Antibody substitutions at the surface of a DUF222 domain

The surface this antibody covers has two parts: a helical face with both greasy and charged side chains, and a largely hydrophobic loop near the C-terminus. It belongs to a DUF222 domain-containing protein from Nocardioidaceae, and the sequence here may be just one domain of that protein. Every structure and every effect on binding below is a computer prediction, not a measurement.

The target sequence is MRFTEHEMTVAVAAVAQQAFETLPGFMRRKVGASTWAELPKMDRYRLLSASSKLLIPGLTALPERPTVGATPEFSADEYAEAAETALRERVDRAEPGAWDATSDRKRRKQVEAAAVTLRAAVEAMPHRQDPDALIVPDHL

The starting antibody Fv is VH: EVQLQQSGAELVKPGASVKLSCTASGFDIIYYSMHWVKQRPEQGLEWIGRIFHLFDNTKYDPKFQGKATITADTSSNTAYLQLSSLTSEDTAVYYCARGSLMDYWGQGTTLTVSS VL: DIVLTQSQKFMSTSVGDRVSVTCKASQNVGSKLAWYQQKPGQSPKALIYSASNRHSGVPDRFTGSGSGTDFTLTISNVQSEDLAEYFCQQTRSFPLTFGGGTKLEIK

Folding the sequences together gives this model.
Amino acid sequence: MRFTEHEMTVAVAAVAQQAFETLPGFMRRKVGASTWAELPKMDRYRLLSASSKLLIPGLTALPERPTVGATPEFSADEYAEAAETALRERVDRAEPGAWDATSDRKRRKQVEAAAVTLRAAVEAMPHRQDPDALIVPDHL
Amino acid sequence: EVQLQQSGAELVKPGASVKLSCTASGFDIIYYSMHWVKQRPEQGLEWIGRIFHLFDNTKYDPKFQGKATITADTSSNTAYLQLSSLTSEDTAVYYCARGSLMDYWGQGTTLTVSS
Amino acid sequence: DIVLTQSQKFMSTSVGDRVSVTCKASQNVGSKLAWYQQKPGQSPKALIYSASNRHSGVPDRFTGSGSGTDFTLTISNVQSEDLAEYFCQQTRSFPLTFGGGTKLEIK
């Protein structure tokens, strides 16, 4: 599905923040920050960048739902399929064929986790107010 | 307070390269696309391209493909425009602007290419 | 590329008048059209986004209208500080493109 730059920015930021704030407290203490606001700028940048690498291909792989005034709705299977597409792209870019070489159990766990992340991203987006307010590029 | 501070005027010879800078304050450039615009007195405004660093995405007008390179350094909150193989046609004022709405512009950098 | 044509390169008006600056797109851009003001010796300043929405701090006398291919920036009750060049810009598709500009002179 095509999203605006603003929609995707809000989604990536929300996912990155959630990823940090759900870490065990000892891991947060290791980086010297207990909240997202306390993270040094470079550490926030790394989390944002990591989140965008999954979310961009995942959000793009969702089917088009031209919803105005509401969050677009997708089934669990649609999220799982988009999540697998995104994971395959990432893994196979580093090493062709590596996704299919991964065990079924490991693939299933990764797809489930990525689908949860992708749903959180869509649910964090601002409601689309006007489809004509989409900013170029529409296909990010 | 949002500001874009551009680097100072440049006088360079044909065939050289130059790297112009645009430093942001009052916002973090990782959350915005950063645009570069060329202005010549009789040619008006020409969009060069933009970088959206968060998405690792850079776009150029085809006319500037190979001439211009847009980069960003989020640690210094700075966007860059590099121009190569300079000719007299590159003599212009260059602006940076924030976001797809271009709601804030830098003060401009004058580049003069002269032999 | 989407070409934006501002057919009037120069306009002259008086304080208190109403003027209209036009912009015609070579293709349908929907509402994805912006207007900028550039005063002599200054950088461009954003006035209007999405055809008709004023940016924060832009006086009410600046009004954008139109959709599709035909767009208008209307300046009512013109003030001496409105001496500037006015550019339209489309944001529908890459490459982003600007109109040739309209220079407004105040008598």
């Amino acid at each position: 599905m095509r999203f605006t730059e603003h929609e995707m920015t809000v989604a990536v930021a929300a996912v990155a923040q959630q990823a940090f704030e759900t870490l065990p407290g000892f891991m947060r203490r290791k980086v010297g920050a207990s909240t997202w606001a306390e993270l040094p700028k470079m550490d926030r940048y790394r989390l944002l960048s990591a989140s965008s690498k999954l979310l961009i291909p995942g959000l793009t792989a969702l089917p088009e739902r031209p919803t105005v005034g509401a969050t677009p709705e997708f089934s669990a299977d649609e999220y799982a399929e988009a999540a697998e597409t995104a994971l395959r792209e990432r893994v196979d870019r580093a090493e062709p064929g590596a996704w299919d070489a991964t065990s079924d159990r490991k693939r299933r766990k990764q797809v489930e986790a990525a689908a949860v992340t992708l749903r959180a991203a869509v649910e964090a987006m601002p409601h689309r107010q006007d489809p004509d307010a989409l900013i170029v590029p529409d296909h990010l | 307070e949002v500001q874009l501070q551009q680097s100072g005027a440049e006088l360079v010879k044909p065939g050289a390269s130059v790297k112009l800078s645009c430093t942001a304050s009052g916002f973090d450039i990782i959350y915005y696309s950063m645009h570069w615009v060329k202005q010549r007195p009789e040619q008006g405004l020409e969009w060069i391209g933009r970088i959206f660093h968060l998405f690792d995405n850079t776009k150029y007008d085809p006319k500037f493909q190979g001439k211009a390179t847009i980069t960003a350094d989020t640690s210094s909150n700075t966007a860059y425009l590099q121009l190569s193989s300079l000719t007299s046609e590159d003599t212009a004022v260059y602006y940076c602007a924030r976001g797809s709405l271009m709601d804030y512009w830098g003060q401009g950098t004058t580049l003069t290419v002269s032999s | 590329d989407i070409v934006l044509t501002q057919s009037q390169k120069f306009m002259s008006t008086s304080v208190g008048d109403r003027v209209s600056v036009t912009c015609k797109a070579s293709q349908n851009v929907g509402s994805k059209l912006a207007w900028y003001q550039q005063k002599p010796g200054q950088s461009p300043k954003a006035l209007i986004y999405s055809a008709s929405n004023r940016h924060s701090g832009v006086p009410d006398r600046f009004t954008g209208s139109g959709s599709g291919t035909d767009f208008t920036l209307t300046i009512s009750n013109v003030q001496s500080e409105d001496l500037a060049e006015y550019f339209c810009q489309q944001t529908r598709s890459f490459p982003l493109t600007f109109g040739g500009g309209t220079k407004l002179e105040i008598k």

Heavy-chain residues carry the prefix H:, light-chain residues L:, and target residues none. Numbering runs sequentially along each chain and follows no antibody scheme. At the start, CDR-H1 and CDR-H2 cover the helical face around Glu5, Thr9, Tyr45 and Leu48, while CDR-H3 and the light chain meet the loop. Each mutant is compared with the parent, meaning the best design so far.

What does H:I30T do in CDR-H1? The modelled interaction gets weaker. H:Ile30 rests against Tyr45 and Leu48, and the threonine mutant cannot be placed on the target with confidence. A shorter, more polar side chain probably covers this hydrophobic pair less well.

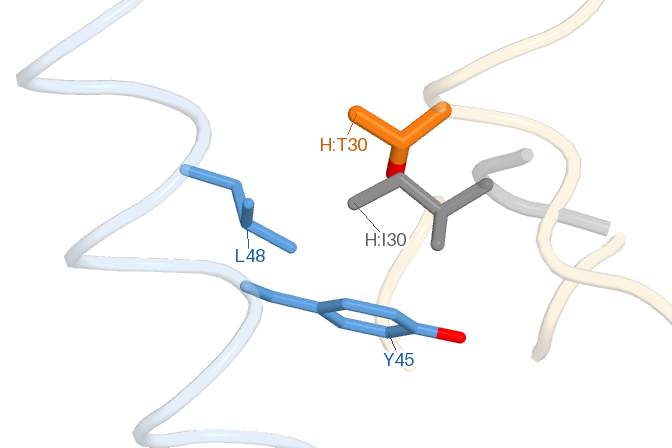
H:I30T is shown beside Tyr45 and Leu48, with the old side chain in gray, the new one in orange and target residues in blue, as in all the close-ups. The close-ups each come from a single predicted structure, whose polar contacts are dashed; only those that persist from model to model count as bonds in the text.

How does H:S33Y fare in the same loop? It weakens the modelled interaction. The small H:Ser33 only grazes Glu5, and with tyrosine the binding geometry becomes uncertain. There may be too little room here for an aromatic ring.

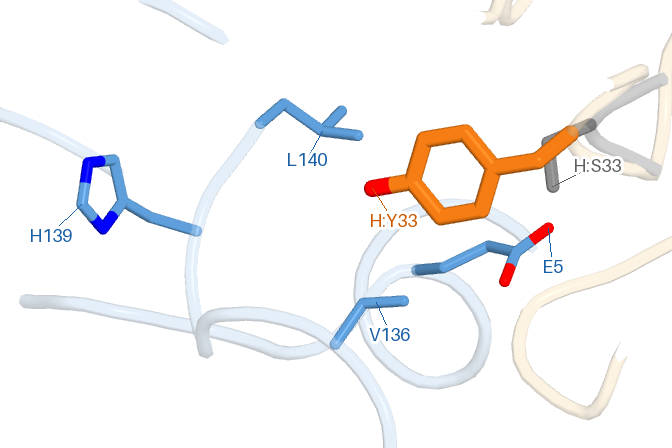
H:S33Y is drawn with Glu5, Val136, His139 and Leu140.

What follows from H:F55Y, which adds a hydroxyl in CDR-H2? The modelled interaction is weaker. H:Phe55 nestles among Met8, Thr9, Ile56 and Leu140, where the helices meet the target's loop. No reliable arrangement emerges for tyrosine, perhaps because a polar tip is costly to bury among mostly nonpolar neighbours.

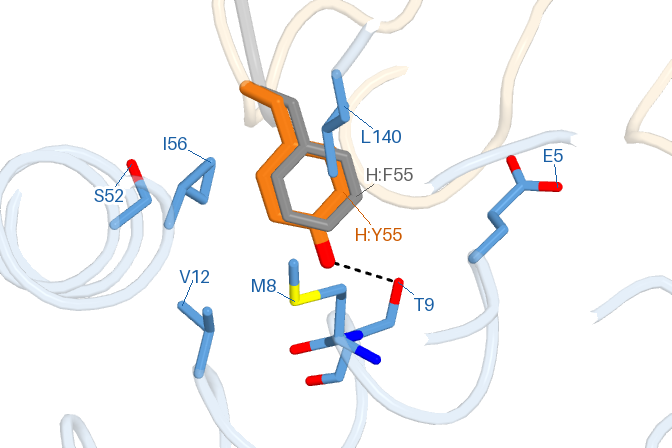
H:F55Y appears with Met8, Thr9, Val12, Ile56, Leu140 and nearby residues.

And H:D28I, which trades an acid for a hydrocarbon in CDR-H1? This mutant has a weaker modelled interaction, and its position on the target is unclear. H:Asp28 makes only glancing contact with Lys41, but opposite charges attract even without close contact. Losing that attraction is a plausible cause.

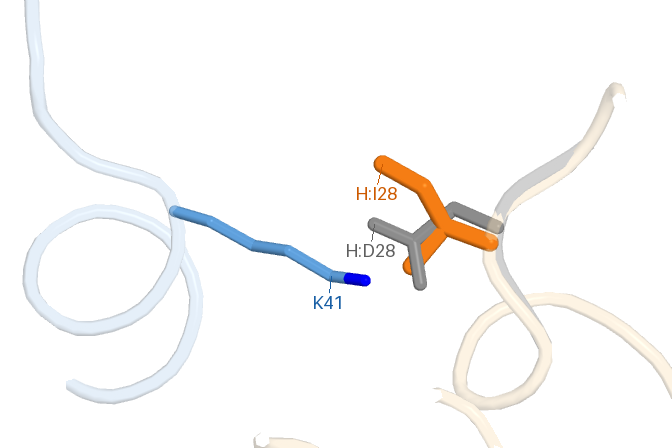
H:D28I is shown near Lys41, with the mutant laid onto the parent's pose.

What is the effect of H:Y31E? The modelled interaction weakens. The ring of H:Tyr31 lies against Thr9 and Leu48, whereas the glutamate mutant finds no dependable fit. A flexible, charged side chain is probably a poor replacement for that broad surface.

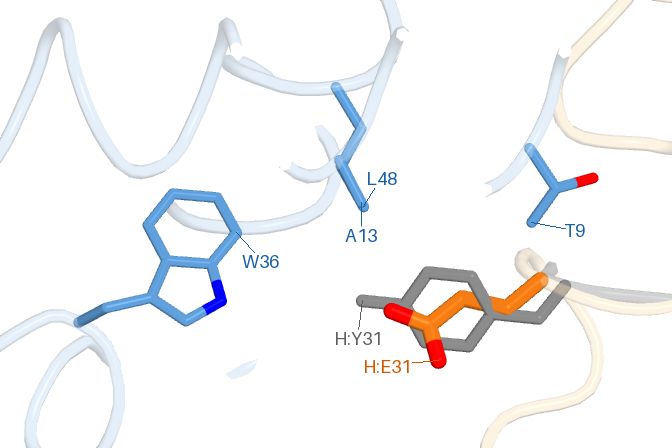
H:Y31E is drawn with Thr9, Ala13, Trp36 and Leu48.

How does the complex respond to H:L54E? With a weaker modelled interaction. H:Leu54 of CDR-H2 tucks against Thr9, Val12 and Leu48. The mutant's placement is uncertain, but a carboxylate in that spot would presumably have to shed water with no positive partner to compensate.

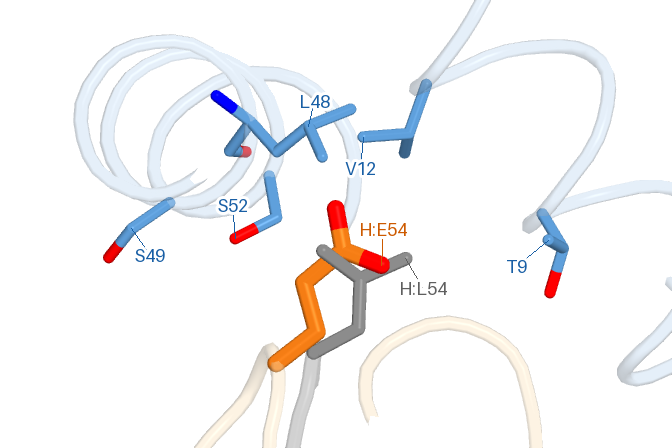
H:L54E, laid onto the parent's pose, appears with Thr9, Val12, Leu48, Ser49 and Ser52.

What happens when H:F52G removes a CDR-H2 side chain? The modelled interaction becomes weaker, with no trustworthy picture of the complex. H:Phe52 presses against Glu5. Glycine offers nothing to fill that space and may also loosen the loop that presents H:Leu54 and H:Phe55.

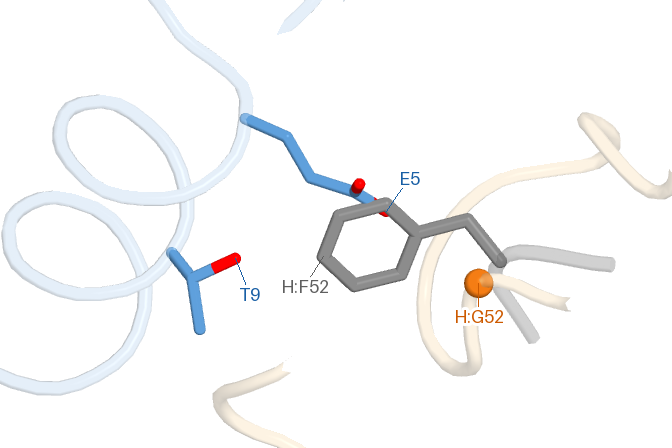
H:F52G is shown with Glu5 and Thr9.

What about H:F52P at the same position? Proline also gives a weaker modelled interaction and an unsettled placement. It restricts the backbone where glycine frees it, so the shared outcome points to what both lack: the large ring that lies against Glu5.

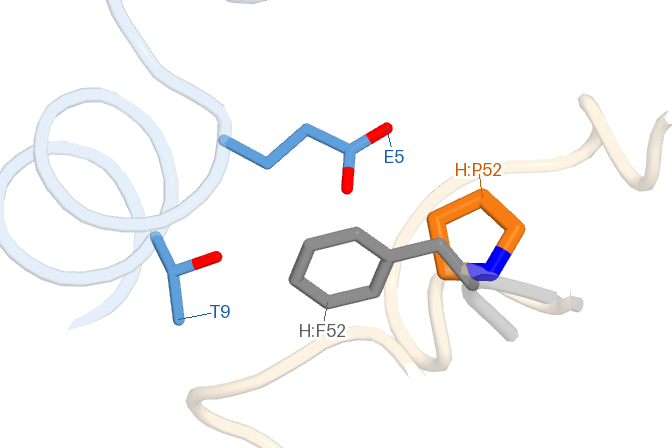
H:F52P is shown with Glu5 and Thr9.

Where does H:F55E lead? To a weaker modelled interaction. The phenyl ring between Met8, Thr9, Ile56 and Leu140 is gone, and the mutant does not dock convincingly. Together with the tyrosine result, this suggests a site that prefers a wholly nonpolar side chain.

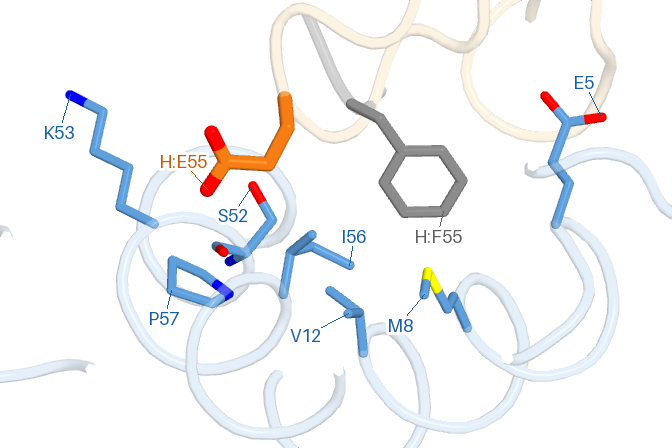
H:F55E is drawn with Met8, Val12, Ile56, Lys53 and nearby residues.

What does H:S100N bring to CDR-H3? The modelled interaction gets weaker. H:Ser100 sits against Ile135 in the target's loop, and with asparagine the complex is poorly defined. The bulkier amide may crowd this close approach.

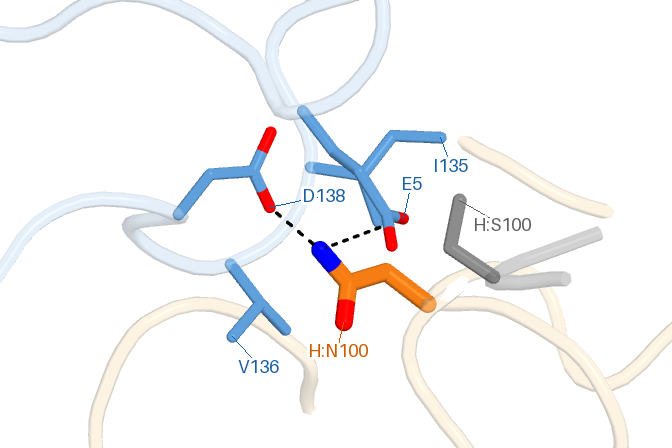
H:S100N appears with Glu5, Ile135, Val136 and Asp138.

What comes of L:V29I in CDR-L1? The modelled interaction gets stronger, and this mutant becomes the parent. Neither valine nor isoleucine keeps steady contact with the target. The gains appear on the other chain: H:Asp28 forms a salt bridge with Lys41 and a hydrogen bond to Tyr45, and H:Lys59 pairs with Asp138. The extra carbon may subtly change how the antibody sits, but the contacts do not show how.

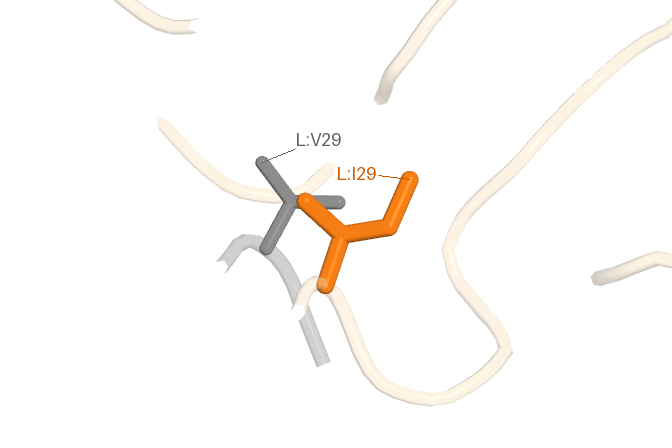
L:V29I is shown with no target residue close enough to be drawn.

How does H:N57D play out on this parent? The modelled interaction is much weaker. H:Asn57 of CDR-H2 leans on Leu140, and the aspartate mutant has no well-defined position on the target. The two side chains are nearly the same shape, so charge is the likely cause, next to a hydrophobic residue and an already acidic loop.

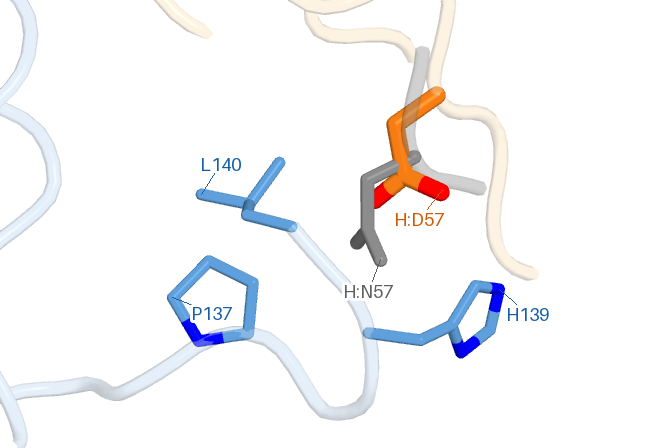
H:N57D is drawn with Pro137, His139 and Leu140.

What changes when H:D28E lengthens the acid in CDR-H1? The modelled interaction becomes much stronger, and the substitution joins L:V29I in the parent. Aspartate forms its salt bridge with Lys41; glutamate forms one with Arg44 instead, while still lying against Tyr45 and hydrogen bonding to it. Elsewhere, H:Leu54 gains contact with Ser52 and the framework residue H:Ser75 gains a backbone hydrogen bond with Lys41, although the pairing of H:Lys59 with Asp138 is lost. Read alongside the isoleucine mutant, this suggests that the position needs negative charge and that a longer reach suits the basic patch.

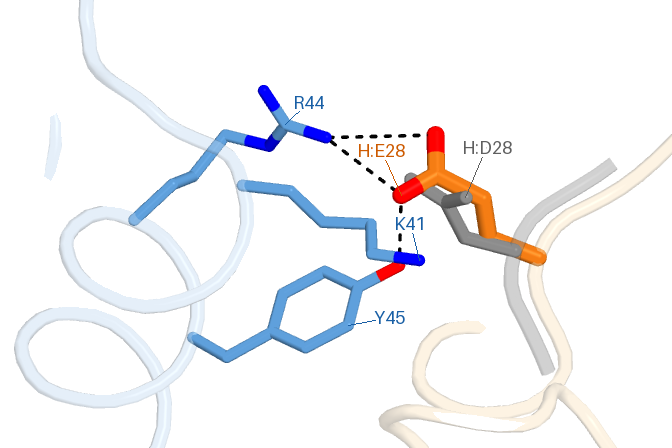
H:D28E appears with Lys41, Arg44 and Tyr45.

What does H:I30T do now that glutamate is close by? It makes the modelled interaction much weaker. H:Ile30 still lies on Tyr45 and Leu48 in the parent, and the threonine mutant again cannot be located reliably. The neighbouring salt bridge apparently does not make up for lost hydrophobic cover.

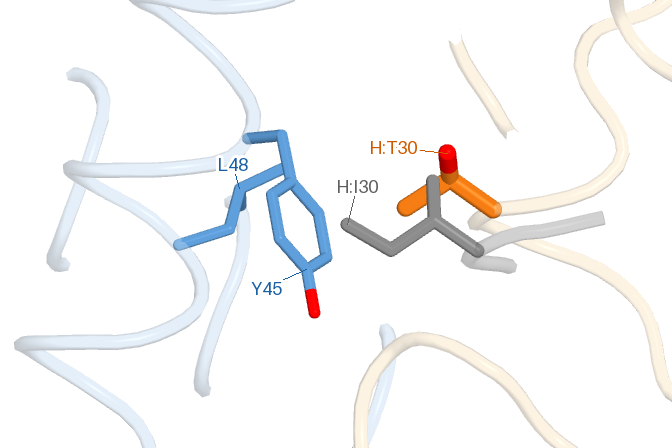
H:I30T is drawn with Tyr45 and Leu48.

What results when L:K32A trims a CDR-L1 side chain? The modelled interaction strengthens, and the substitution is kept. L:Lys32 lies along Asp132, Leu134 and Ile135 and hydrogen bonds to the backbone of Leu134. Alanine just brushes Ile135, and L:Thr91 loses its own contact with that residue. These losses do not explain the improvement. One possibility is that a long, charged side chain is awkward to accommodate against this mostly hydrophobic stretch.

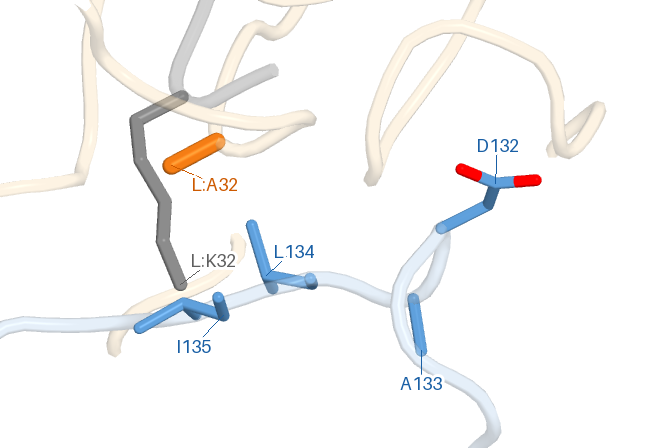
L:K32A is shown with Asp132, Ala133, Leu134 and Ile135.

And what of H:F52V, a branched hydrophobic residue in place of the ring? The modelled interaction gets much weaker, so the parent stays. Valine still touches Glu5, H:Arg50 gains a salt bridge with Asp138, and L:Phe94 gains contact with Val136. On the helical face, however, H:Tyr31 loses a hydrogen bond to Arg44 and H:Phe55 loses contact with Val12. As with glycine and proline, the inference is that the full ring helps seat the heavy-chain loops.

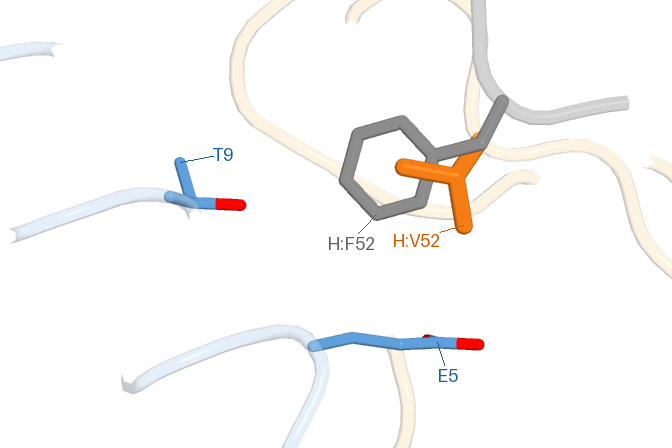
H:F52V is drawn with Glu5 and Thr9.

The best design overall is H:D28E+L:V29I+L:K32A. Its modelled interaction is much stronger than that of the starting antibody, and its interface is predicted with confidence.

Its sequence is VH: EVQLQQSGAELVKPGASVKLSCTASGFEIIYYSMHWVKQRPEQGLEWIGRIFHLFDNTKYDPKFQGKATITADTSSNTAYLQLSSLTSEDTAVYYCARGSLMDYWGQGTTLTVSS VL: DIVLTQSQKFMSTSVGDRVSVTCKASQNIGSALAWYQQKPGQSPKALIYSASNRHSGVPDRFTGSGSGTDFTLTISNVQSEDLAEYFCQQTRSFPLTFGGGTKLEIK

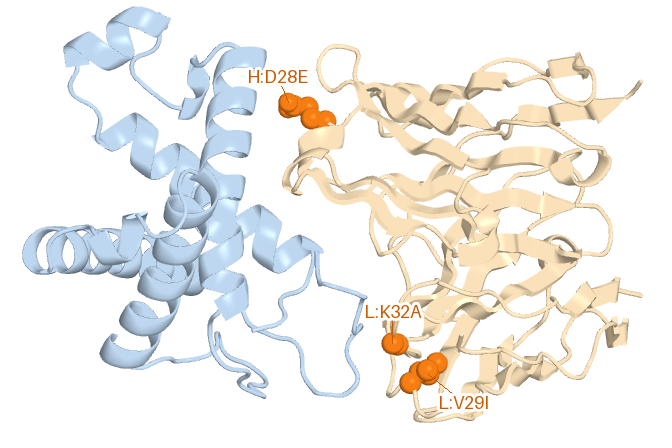
The whole final complex is shown with the target in pale blue, the antibody in pale orange and the side chains that differ from the start as orange spheres.

For this target, the predictions favor hydrophobic cover of the helical face. H:Ile30 and H:Tyr31 meet the patch formed by Thr9, Tyr45 and Leu48, H:Leu54 reaches Val12 and Ser52 as well, and H:Phe55 sits among Met8, Val12, Ile56 and Leu140. Around that core, they favor matched charges, above all a glutamate at H:28 to engage Arg44 and Tyr45. Glu5 is held by a salt bridge from H:Arg50, which is never varied, a hydrogen bond from the small H:Ser33, and the ring of H:Phe52.

Along the target's loop, the predictions favor modest, neutral side chains: asparagine at H:57, serine at H:100 and alanine at L:32. In the final model, L:Ser31 and L:Ser50 hydrogen bond to that loop's backbone, H:Leu101 and L:Tyr49 cover Leu134, and L:Phe94 and L:Leu96 meet Pro137, though none of these is tested by substitution. Isoleucine is preferred to valine at L:29, apparently through an indirect effect. The changes to avoid, by these predictions, are added polarity or charge in the hydrophobic core, a smaller residue at H:52, extra bulk at H:33 or H:100, an acid at H:57, and loss of the acid at H:28.